The target was a DUF1878 domain-containing protein from Exiguobacterium.

Target sequence: MREVSLEEKVEHLAYQMKILLEIVDWTDRPFEYEVIRANLTKQEVESFYQLLEEIRAQQNEQLRYGYTSIEPLLVHFAGMLDVRLDVKTILEACVRQGIALDVTEPLYRQVRLLD

Starting minibinder sequence: SEVLRELRRALRAAREAGDGAAAFDVAFQVGHQVALQRGVPAAAEATRRYAEIAGIDPRDPEREPGQPASPEAEEAAIEYLEEALDELEEEERQ

None of these binders was made or assayed; all structures and outcomes are computed predictions.

The first mutant, F28Y, left predicted binding about the same. On the binder's second helix, F28 had rested against the target's Q58 and H76, whereas tyrosine kept only the Q58 contact. The added hydroxyl brought no evident benefit, and the starting design remained the baseline.

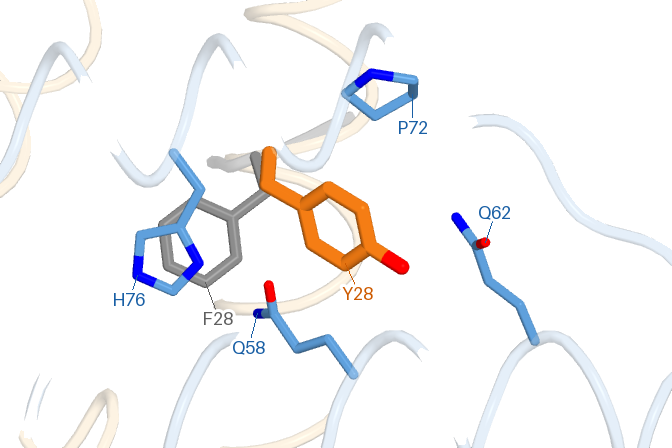
F28Y is shown with the old side chain in gray, the new one in orange, and target residues Q58, Q62, P72 and H76 in blue. Dashes in these pictures mark polar contacts in a single prediction; a bond that most other predictions lack is treated as absent in the text.

V40E/P58L underperformed in silico. In the baseline, V40 on the binder's third helix met the target's E71, V75 and L114, while the binder's loop residue P58 lay against target M80. The mutant could not be placed with confidence. A glutamate near nonpolar side chains and another acid may have been unfavorable, as may losing a rigid proline, but neither edit was tested alone.

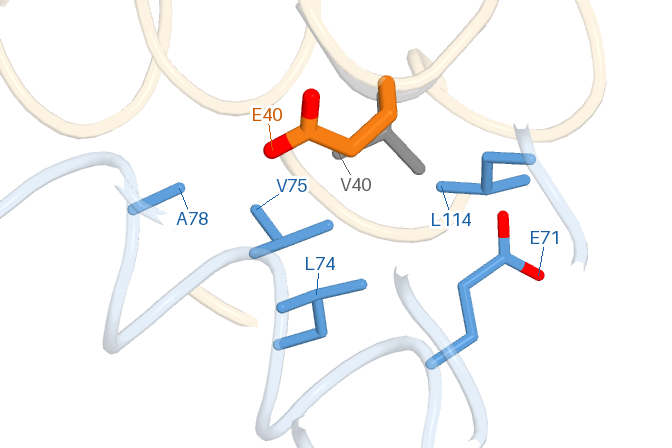
V40E is overlaid on the baseline pose, beside target residues E71, L74, V75, A78 and L114.

With F28T/P61T, the modelled interaction got weaker. The edits removed the binder's aromatic ring beside target Q58 and H76, along with a loop proline that touched target Q43 and E46. Threonine offers less nonpolar surface than phenylalanine and less backbone restraint than proline, so either edit could have mattered. No reliable pose emerged to show new contacts.

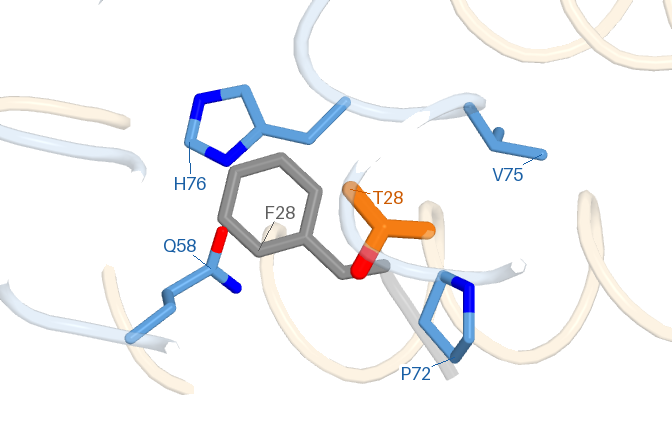
F28T is shown near target residues Q58, P72, V75 and H76.

P61R gave a predicted loss. An arginine in the binder's loop might seem a natural partner for the target's E46, but the mutant's placement was uncertain. Proline's compact fit against target Q43 and E46, or its hold on the loop's shape, was perhaps worth more than an added charge.

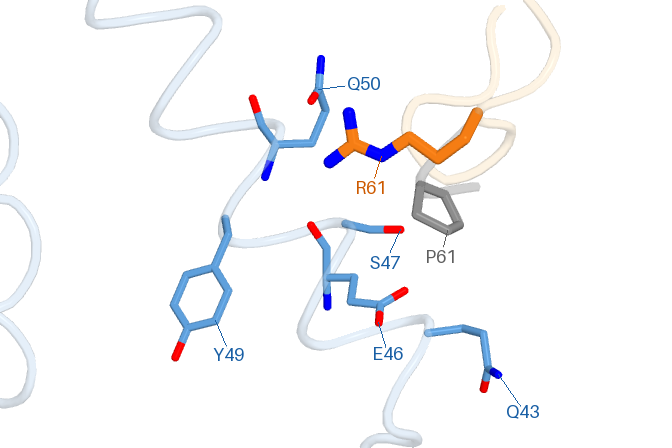
P61R is superimposed on the baseline pose, with target residues Q43, E46, S47, Y49 and Q50.

R63H was predicted to bind more weakly. From the binder's loop, R63 had formed a salt bridge with target E54, leaned on Q50 and hydrogen-bonded to the backbone of S47. Histidine is shorter and mostly uncharged, so it probably could not do the same work, although no dependable pose was available to check this.

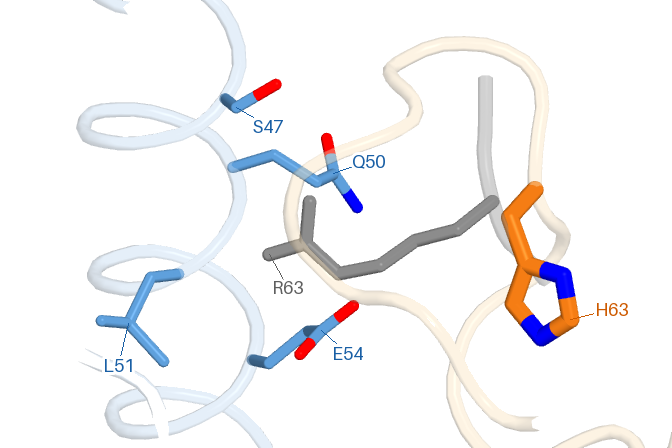
R63H appears beside target residues S47, Q50, L51 and E54.

T47V produced a large predicted gain and became the baseline. On the binder's third helix, threonine had contacted the target's G79; valine kept that contact and also met M80. The two side chains have nearly the same shape, so exchanging a hydroxyl for a methyl probably suited this nonpolar patch by avoiding the burial of a polar group.

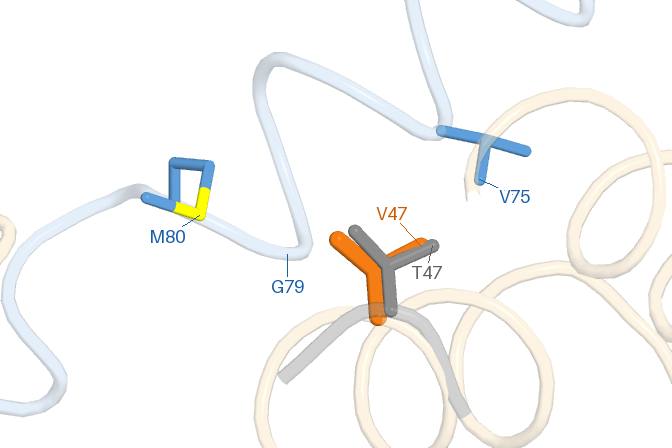
T47V is shown facing target residues V75, G79 and M80.

V47L weakened the modelled interaction, so valine stayed. Leucine still touched the target's G79 and reached V75 and H76, but it lost M80. Elsewhere, binder V40 picked up target E71. Touching more of the target did not help, which suggests that the compact, branched shape of valine fitted this spot better.

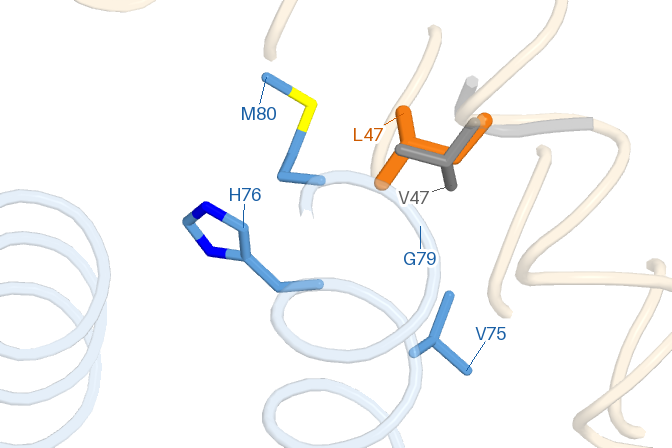
V47L is drawn with target residues V75, H76, G79 and M80.

R63A underperformed by a wide margin in silico. The binder's arginine had lain along target Q50 and paired with E54, whereas alanine made no lasting contact. A new contact between binder P61 and target S47 apparently could not make up for the missing reach and charge.

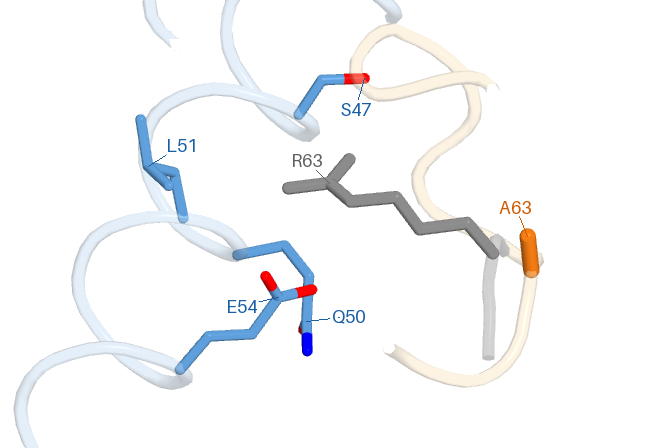
R63A is shown with target residues S47, Q50, L51 and E54.

F28M was predicted to bind more tightly and was carried forward. Methionine sat against the target's H76, just as phenylalanine did in the current baseline, and the binder's F24, one helical turn away, now touched H76 too. A flexible, nonpolar side chain may have let its aromatic neighbor settle closer to the histidine.

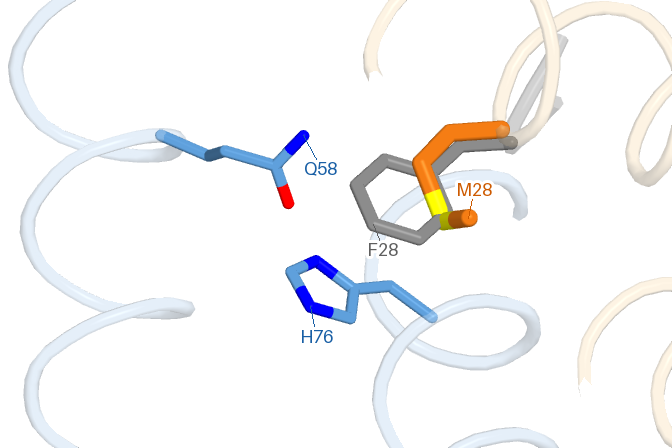
F28M appears next to target residues Q58 and H76.

V40L/E74L outperformed the baseline in silico, and both edits were kept. At binder position 40, valine had contacted target L74 and L114; leucine added V75 and A78, plausibly filling this hydrophobic patch more fully. The binder's own position 74, on its fourth helix, had no persistent target contact before or after. The contacts pointed toward V40L, but the contributions of the two edits could not be separated.

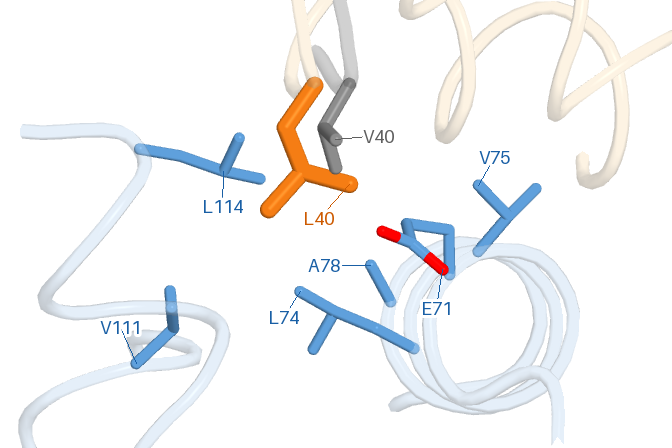
V40L is shown among target residues E71, L74, V75, A78, V111 and L114.

F24W/H32I made no appreciable difference to predicted binding and was not kept. On the binder's second helix, tryptophan retained target H76 and added M80, while isoleucine touched target E71 and P72 as histidine had. Binder M28 gained target V75, binder P65 gained target H76, and binder R59 formed a backbone hydrogen bond with target Q43. However, the binder's L40 and A43 lost target V75, and its V47 lost target M80, so the changes may have cancelled out.

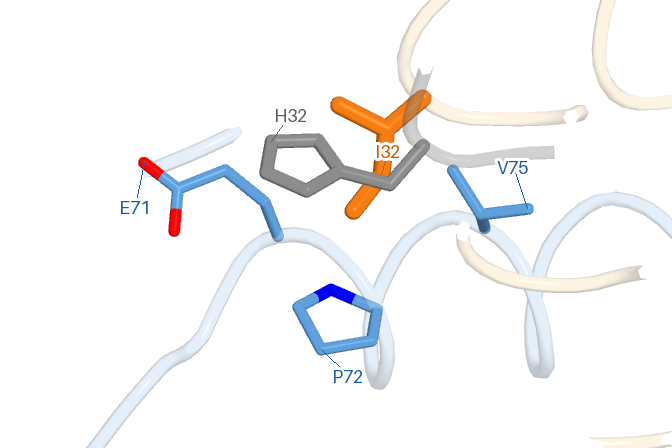
H32I is drawn beside target residues E71, P72 and V75.

R63E brought a large predicted loss. The binder's contact with target Q50 and its salt bridge to E54 disappeared, as did a backbone hydrogen bond between binder D60 and target S47. The new glutamate found no stable partner, and the target's similarly charged E54 may have repelled it.

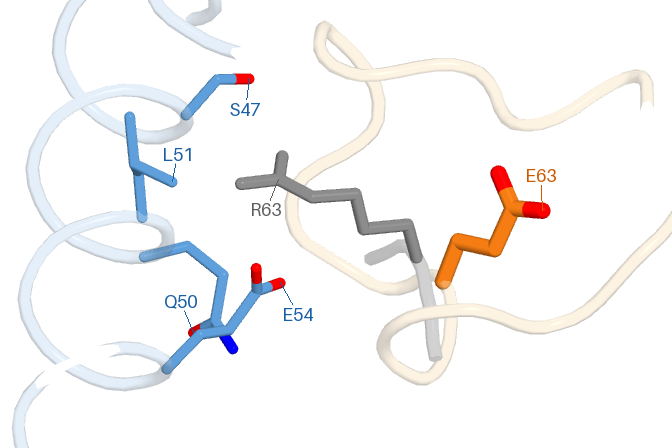
R63E appears with target residues S47, Q50, L51 and E54.

R63S made the modelled interaction weaker. Serine only grazed target E54, without arginine's salt bridge or its contact with Q50, while binder P61 gained target S47. Together with the histidine, alanine and glutamate mutants, this suggested that the position needed length and positive charge, and that polarity alone was insufficient.

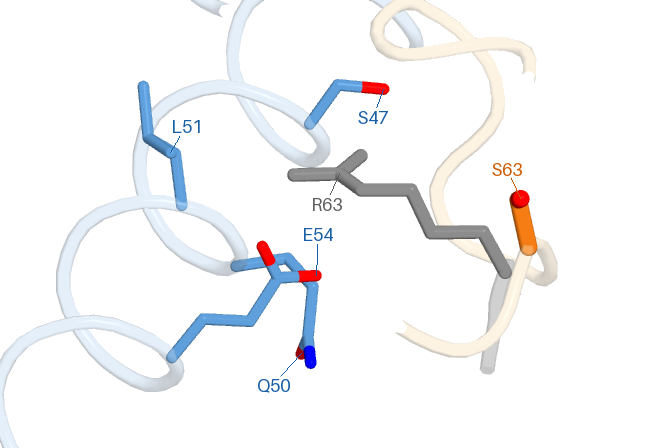
R63S is shown near target residues S47, Q50, L51 and E54.

With A35F, the modelled interaction got stronger, and the mutant became the baseline. On the binder's second helix, alanine had scarcely reached the target's V75. Phenylalanine spread across target E71, V75 and L114, and binder H32 gained a hydrogen bond to E71. The ring probably covered nonpolar surface that a methyl group had left open.

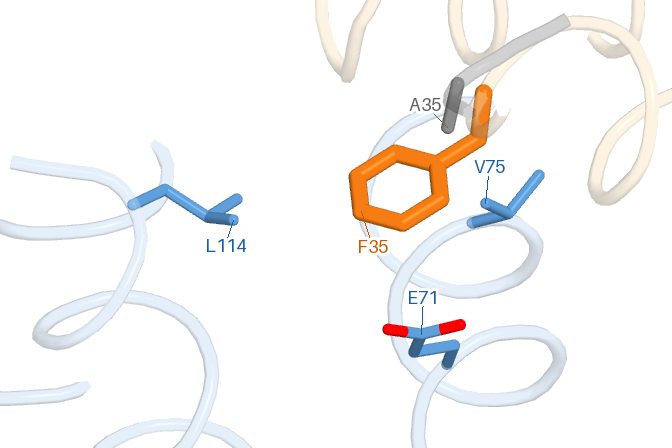
A35F is drawn with target residues E71, V75 and L114.

A51I performed about as well as the baseline in silico, so alanine was retained. Either side chain on the binder's third helix touched target M80. With isoleucine, binder R63 also reached M80, but binder V47 lost it. The extra bulk seemed to redistribute contacts around the methionine without improving the fit.

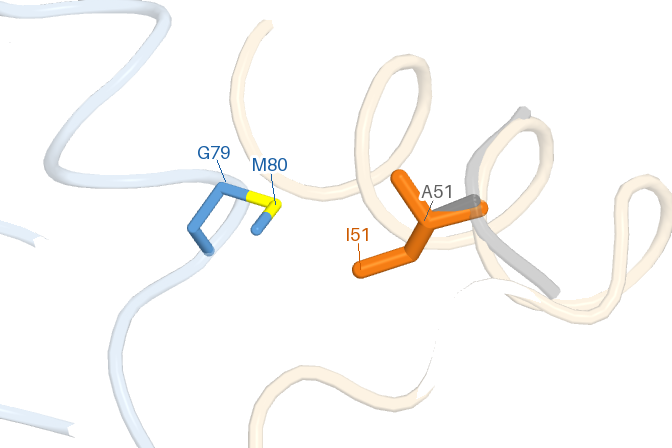
A51I appears beside target residues G79 and M80.

A51D/I56A was predicted to bind much more weakly. Aspartate still lay against target M80, while shortening the binder's loop residue I56 removed a faint contact with that methionine. The salt bridges from binder R59 to target D82 and from binder R63 to target E54 were lost, along with binder P61's contact with target E46. A charge against a nonpolar side chain, reduced support for the loop, or both could have been responsible.

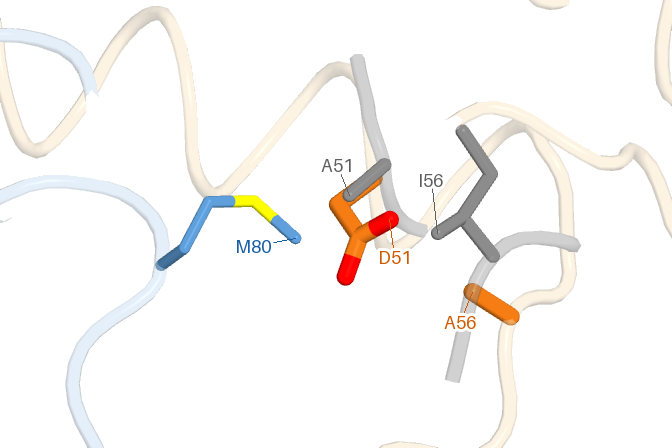
A51D/I56A is shown with target residue M80.

The best design overall carried F28M/A35F/V40L/T47V/E74L and far outperformed the start in silico, with a confidently modelled interface.

Final sequence: SEVLRELRRALRAAREAGDGAAAFDVAMQVGHQVFLQRGLPAAAEAVRRYAEIAGIDPRDPEREPGQPASPEALEAAIEYLEEALDELEEEERQ

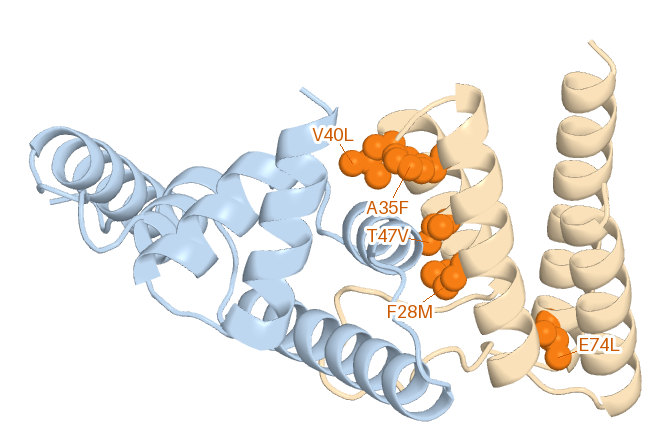
The whole final complex is shown with the target in pale blue, the binder in pale orange, and side chains that differ from the start as orange spheres.

Against this target, the predictions favored well-fitted nonpolar side chains over the helical surface formed by its L74, V75, H76, A78, G79, M80 and L114. On the binder, that meant valine at 47 above all, methionine at 28 beside F24, and phenylalanine at 35, with H32 hydrogen-bonding to target E71. Leucine at binder position 40 also belonged to the favored set, though it was only tested together with E74L. Alanine was sufficient at 51.

In the binder's loop, the predictions favored arginine at 63, long and charged enough to pair with target E54. The best design also kept binder R59, which bridged to target E44 and D82 but was never varied, and the prolines at 58 and 61.

The predictions argued against replacing binder R63, putting arginine at 61, or using threonine or leucine in place of valine at 47. Acidic residues at binder positions 40 and 51, facing nonpolar target surface, also looked best avoided, although that evidence came only from paired edits.